Engineer: The target is a Rop-like protein from Alphaproteobacteria: MSGMELEDRLAVKLLAQAQALLGKAMNETLCTHPDRRLVRALVDEAQAMIAEFGDTYFEDTAAKDQAASG

The starting minibinder is: SPAGLVNLTEEELAEILDEIEEAIDRALDEGDLEAAEEGADLIALFLSDEEVSSDPEKVIAYSRLLIMLFRYARGKPVSKEEIKSYWREVRA

Co-folded model of the target and the binder:
Amino acid sequence: MSGMELEDRLAVKLLAQAQALLGKAMNETLCTHPDRRLVRALVDEAQAMIAEFGDTYFEDTAAKDQAASG
Amino acid sequence: SPAGLVNLTEEELAEILDEIEEAIDRALDEGDLEAAEEGADLIALFLSDEEVSSDPEKVIAYSRLLIMLFRYARGKPVSKEEIKSYWREVRA
Repeated sequence: MSGMELEDRLAVKLLAQAQALLGKAMNETLCTHPDRRLVRALVDEAQAMIAEFGDTYFEDTAAKDQAASG
Repeated sequence: SPAGLVNLTEEELAEILDEIEEAIDRALDEGDLEAAEEGADLIALFLSDEEVSSDPEKVIAYSRLLIMLFRYARGKPVSKEEIKSYWREVRA
């Protein structure tokens, strides 16, 4: 991928935030009394960011996902 | 420390929120995609504050705003009204 284009810069920001969300989910899981609903919300949001990254960084991600059946 | 966390004052945080709002407005009203990136950078700065970063509800909400701005910048069918309404909700 060519670097420093707008879409690439935004995609990197999404990955960075997804990493932060997963880190917070991990820290919550390690608490004495984890809030499982919070962990789910953090993981779900990280998954959404990774999915959006994939749609942008790999132009054919949705097509590849459909073609991967079988 | 690789975390990059900062300690911003309440006044600085309020100023960043005003700048985020202005960037969102320019991105959506004028189609200014560089303003969308500016908004994303300001959101990242807001989320880098230790107090903000310690509030999971804010972290989740502003992360979702990043997804919306990214989808807008990619030309995805995202409602400008939904983004503005969401921003007002999370800022409150």

Analyst: All structures and outcomes here are computed predictions, untested by experiment.

Engineer: The backbone of binder S53, in helix 3, hydrogen-bonds to target K24. Does S53A strengthen binding?

Analyst: No, predicted binding stays about the same, so the starting design remains the reference, our best so far. Alanine keeps the hydrogen bond, presumably because it needs only the backbone.

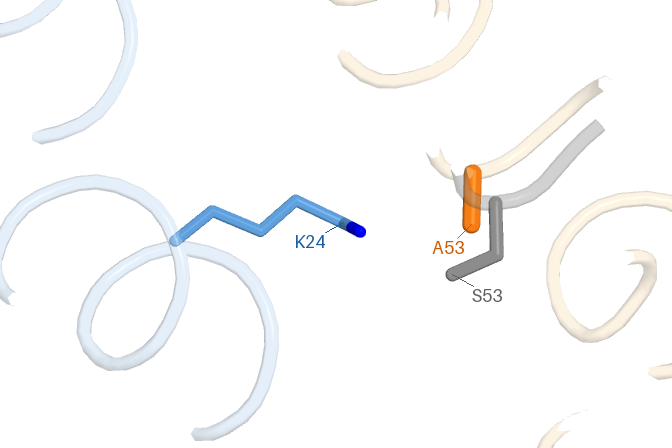
S53A beside target K24, with the old side chain gray, the new one orange and target residues blue. Only one of the repeated predictions is pictured each time, with dashes for its possible hydrogen bonds; some don't hold up in repeat predictions, and the text doesn't count them.

Engineer: Binder R64, in helix 4, meets target E45 through packing, a salt bridge and a backbone hydrogen bond. Is R64Y enhancing, neutral or detrimental?

Analyst: Strongly detrimental to predicted affinity. The mutant has no reliable placement on the target. Tyrosine lacks a positive charge, so losing the salt bridge is a plausible cause.

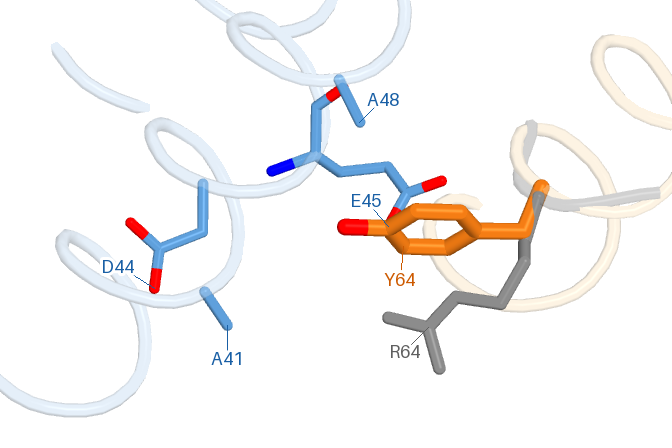
R64Y overlaid on the reference pose, with target A41, D44, E45 and A48.

Engineer: Binder P56, in helix 4, rests against target L38. Does P56Y leave affinity intact?

Analyst: No, predicted affinity drops sharply, and no dependable bound arrangement emerges. Tyrosine may be too large for the space proline occupies.

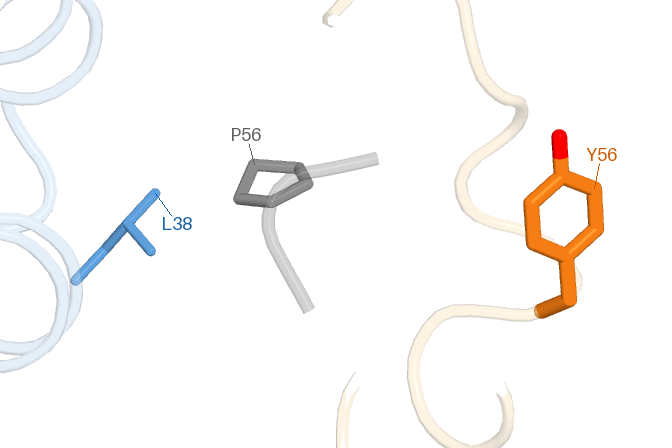
P56Y overlaid on the reference pose, with target L38.

Engineer: Does P56F, at that same contact with target L38, make the binder weaker?

Analyst: Yes, far weaker in the prediction, again with uncertain placement. Since phenylalanine has no hydroxyl, the likelier problem for both aromatics is bulk or the loss of proline's backbone constraint.

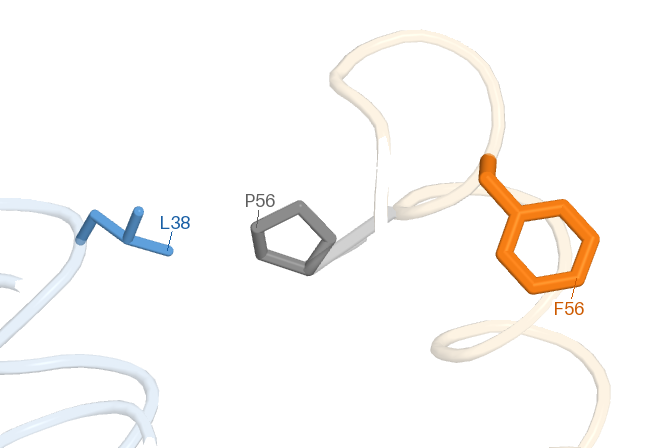
P56F overlaid on the reference pose, with target L38.

Engineer: Binder I67, in helix 4, lies against target A48 and M49. With I67L, would the complex be more or less stable?

Analyst: More stable, as modelled, and this mutant becomes the reference. Leucine keeps both contacts and also reaches target L14 and E52. It is the same size as isoleucine but branches farther from the backbone, which probably fits this largely hydrophobic patch better.

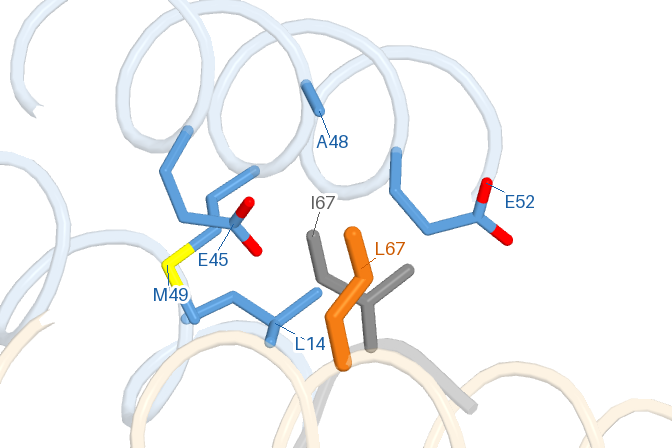
I67L among target L14, E45, A48, M49 and E52.

Engineer: Binder L5 sits in a loop with no consistent target contact. Does L5E give the target a stronger partner than the reference?

Analyst: No, an equivalent one is predicted, so leucine stays. Glutamate makes no lasting contact either, suggesting that this position is too remote to matter much.

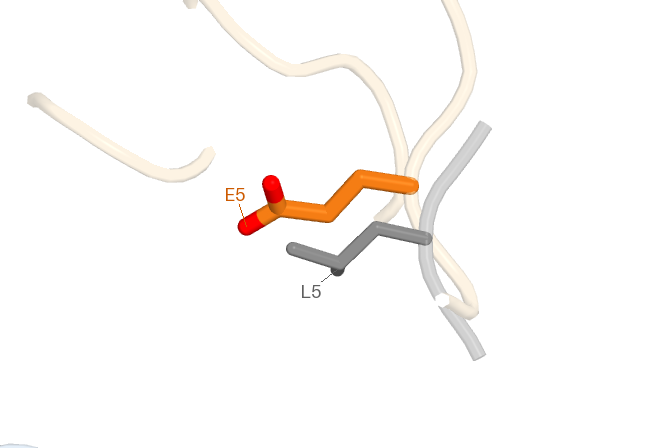
L5E, with no target residue near enough to draw.

Engineer: In the reference, binder R74 in helix 4 leans on target T56. Does R74V strengthen binding?

Analyst: Yes, it strengthens predicted binding and joins I67L in the reference. Valine touches target E7 as well as T56. A compact side chain may settle here more readily than a long, flexible one, despite the acidic surroundings.

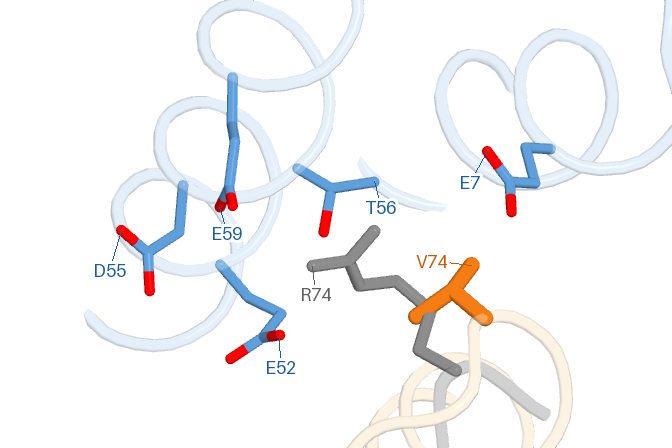
R74V with target E7, E52, D55, T56 and E59.

Engineer: Binder V59, in helix 4, sits against target K24. How would you classify V59W?

Analyst: Strongly detrimental in the prediction. Tryptophan touches target A20, L21, K24 and L42, but binder S53 loses its hydrogen bond to target K24. The large ring may gain its contacts by displacing its neighbours.

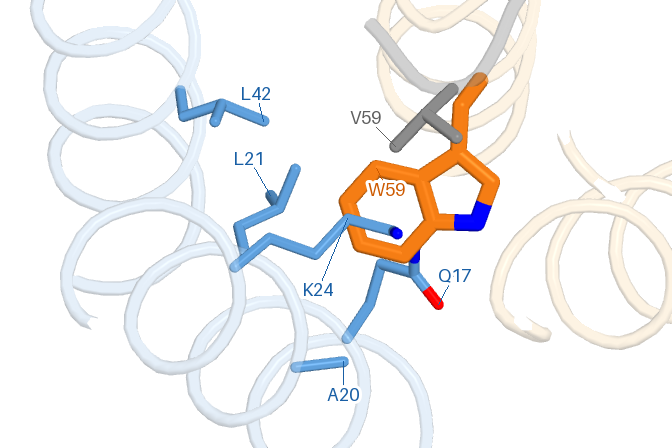
V59W with target Q17, A20, L21, K24 and L42.

Engineer: Binder A40, in helix 2, only grazes target L10 and K13. Does affinity survive A40K?

Analyst: No, computed affinity falls steeply, and the binder cannot be placed with confidence. Lysine probably crowds the gap and brings a like charge close to target K13.

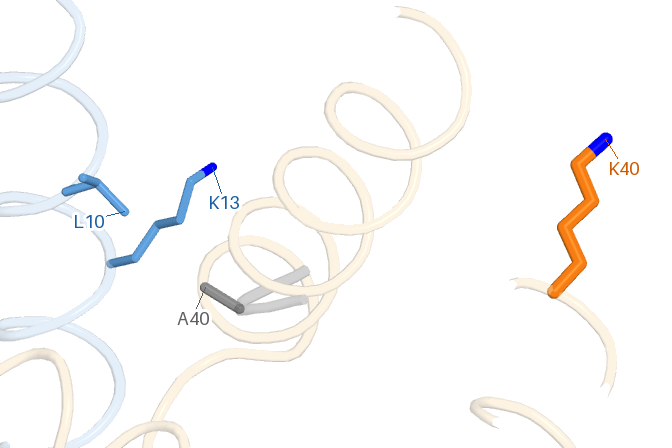
A40K overlaid on the reference pose, with target L10 and K13.

Engineer: Back at binder V59, against target K24, does V59P make a weaker binder?

Analyst: Yes, a much weaker one is expected. Proline still touches K24, but binder E34 loses its salt bridge to target R9, and binder E37 parts from target L6 and L10. Proline may distort helix 4 and shift how the whole binder sits.

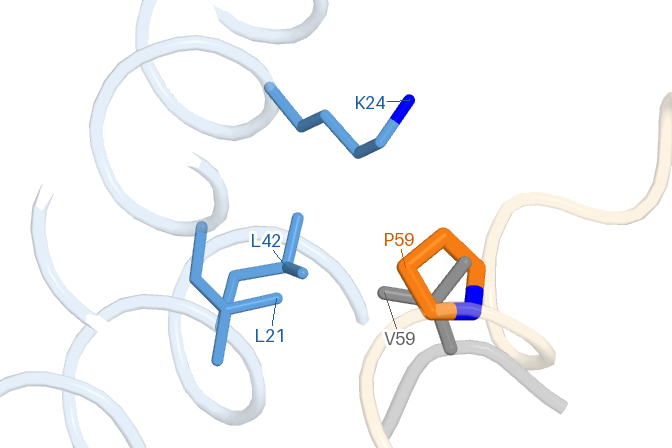
V59P with target L21, K24 and L42.

Engineer: Would V59D, at the same contact, make the complex more or less stable?

Analyst: Far less stable, as modelled, although aspartate touches target K24 and forms a salt bridge with it. Binder S53 loses its hydrogen bond to that lysine. A charge near target L21 and L42 may cost more than the bridge returns. Together, the replacements here suggest a need for modest, nonpolar bulk that preserves the helix.

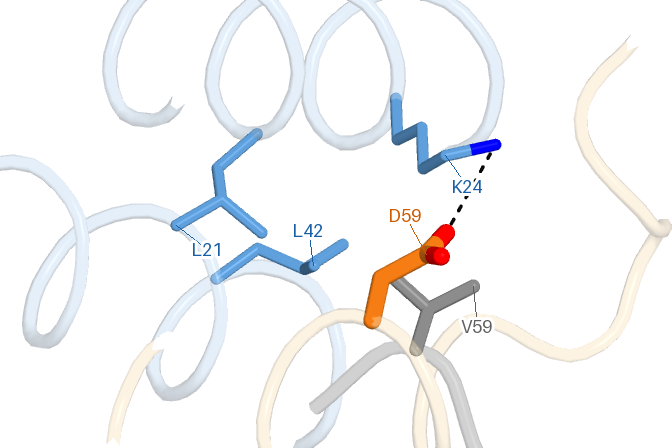
V59D with target L21, K24 and L42.

Engineer: Binder S63, in helix 4, hydrogen-bonds to target Q17 and touches target L21. Does S63A make a stronger partner?

Analyst: No, a far weaker one is predicted, with no trustworthy bound structure. Alanine removes only the hydroxyl, so that group's hydrogen bonding probably helps position the reference.

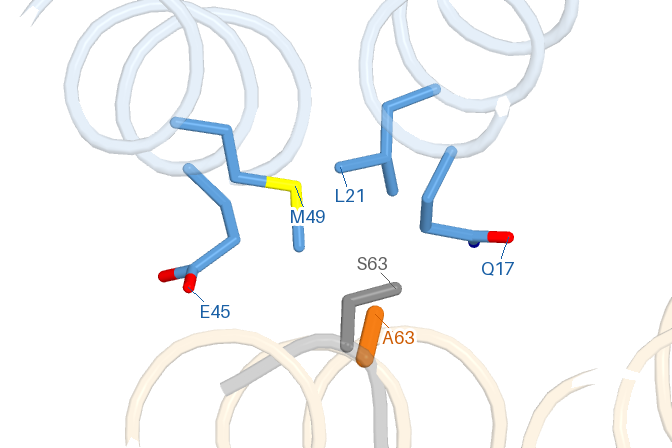
S63A overlaid on the reference pose, with target Q17, L21, E45 and M49.

Engineer: Binder D41, in helix 2, lies against target K13 and forms a salt bridge with it. Does D41V strengthen binding?

Analyst: No, predicted binding gets weaker. Valine still touches K13, but the bridge is gone, as is the one from binder E37. The two acids seem to hold that lysine together.

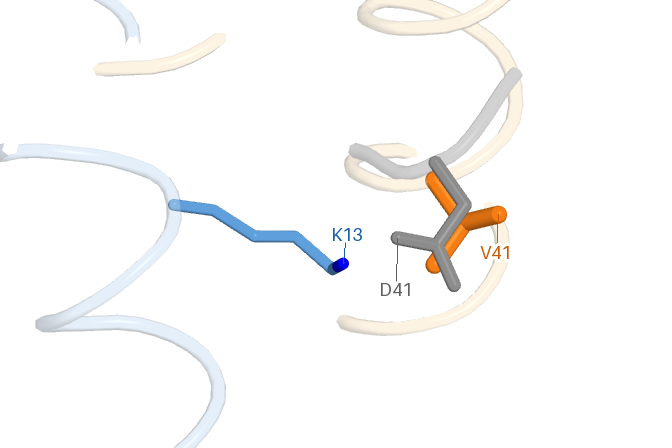
D41V beside target K13.

Engineer: Is D41L, replacing the same partner of target K13, enhancing, neutral or detrimental?

Analyst: Severely detrimental to computed affinity. Leucine contacts target L10 and K13, while binder E34 loses its bridge to target R9. Extra nonpolar contact apparently cannot replace the charge pairing.

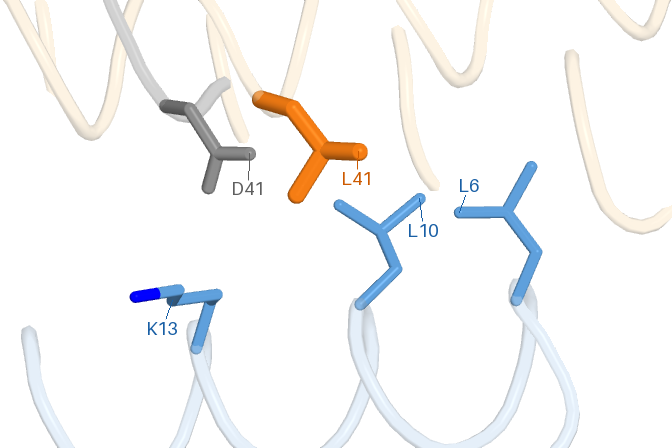
D41L with target L6, L10 and K13.

Engineer: Does putting an aromatic ring there, with D41Y, leave affinity intact?

Analyst: No, predicted affinity drops a long way. Tyrosine touches target K13, but that lysine again loses its bridges to binder positions 37 and 41, the likely cause.

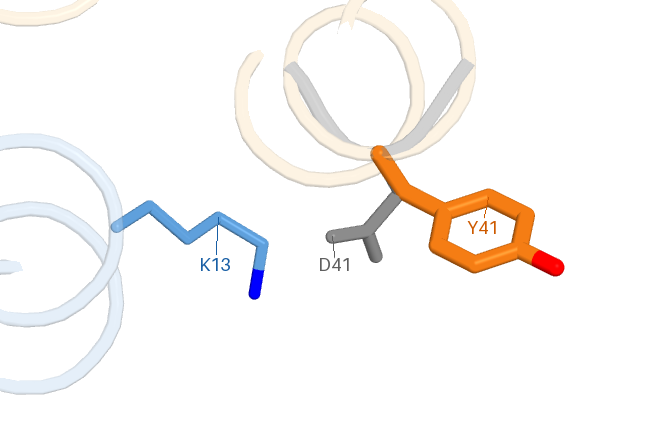
D41Y beside target K13.

Engineer: And does D41F make the binder weaker than the reference with its aspartate?

Analyst: Yes, far weaker, as modelled. Phenylalanine reaches target R9 and K13, and binder E37 loses its bridge to K13. All four replacements remove the negative charge, and greater bulk may explain why three fare worse than valine.

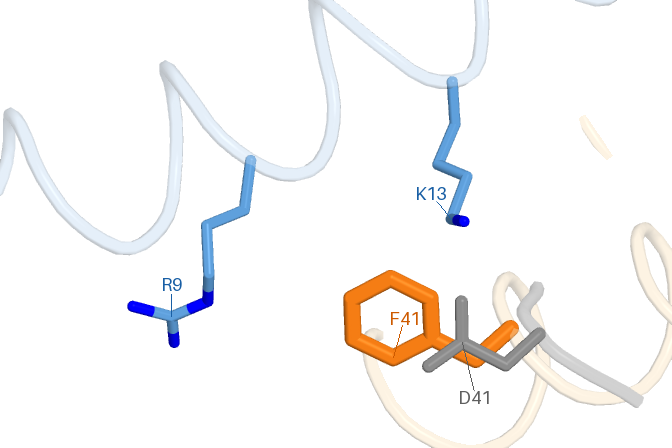
D41F with target R9 and K13.

Engineer: Binder I60, in helix 4, contacts target A41 and L42. With I60K, would the complex be more or less stable?

Analyst: More stable in the prediction, so the replacement enters the reference. Lysine keeps only the A41 contact and forms no salt bridge. Binder L33 now touches target L6, binder V59 reaches target A41, and binder S53 trades its hydrogen bond to target K24 for packing. A small repositioning may help, but the contacts do not clearly explain the gain.

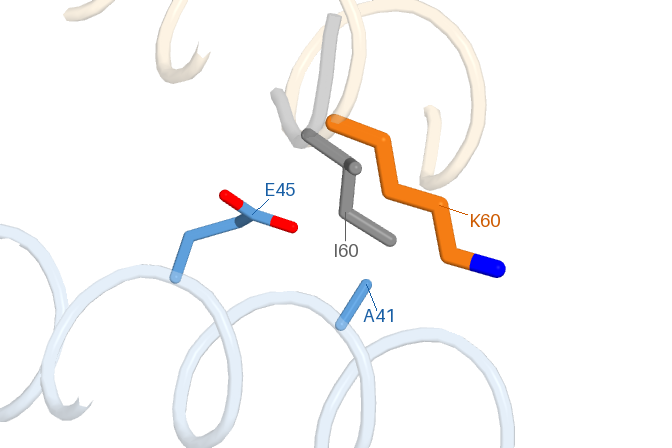
I60K with target A41 and E45, the previous binder overlaid on the new pose.

Engineer: Which design is best overall?

Analyst: The one carrying I67L, R74V and I60K, which has a confidently modelled interface and is predicted to bind far better than the start: SPAGLVNLTEEELAEILDEIEEAIDRALDEGDLEAAEEGADLIALFLSDEEVSSDPEKVKAYSRLLLMLFRYAVGKPVSKEEIKSYWREVRA

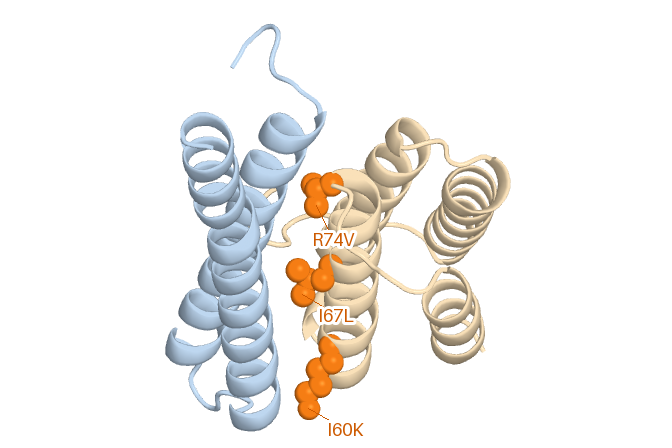
The final complex, with the target pale blue, the binder pale orange and the side chains changed from the start as orange spheres.

Engineer: What does this target want from a binder?

Analyst: The predictions favor a nonpolar centre flanked by complementary charges. On binder helix 4, leucine at 67 fits against target L14, A48, M49 and E52, and compact valine suits position 74. Binder F70, never varied here, covers target L10, L14, E52 and T56.

On helix 2 they favor acids facing the target's basic patch: binder E34, E37 and D41 pair with target R9 and K13, with the direct evidence coming from position 41. The target's acids meet bases in turn, with binder R64 bridging to target E45, and binder R71 and K76 to target E52.

Elsewhere on the binder they favor lysine over isoleucine at 60, and keeping the small residues A40, P56, V59 and S63, although that serine ends up against target E45 without its hydrogen bond to target Q17. They disfavor aromatics at 56, tyrosine at 64, lysine at 40, alanine at 63, hydrophobic replacements at 41, and tryptophan, proline or aspartate at 59. An added contact or salt bridge can still accompany weaker predicted binding, so each needs weighing against what the rest of the interface loses.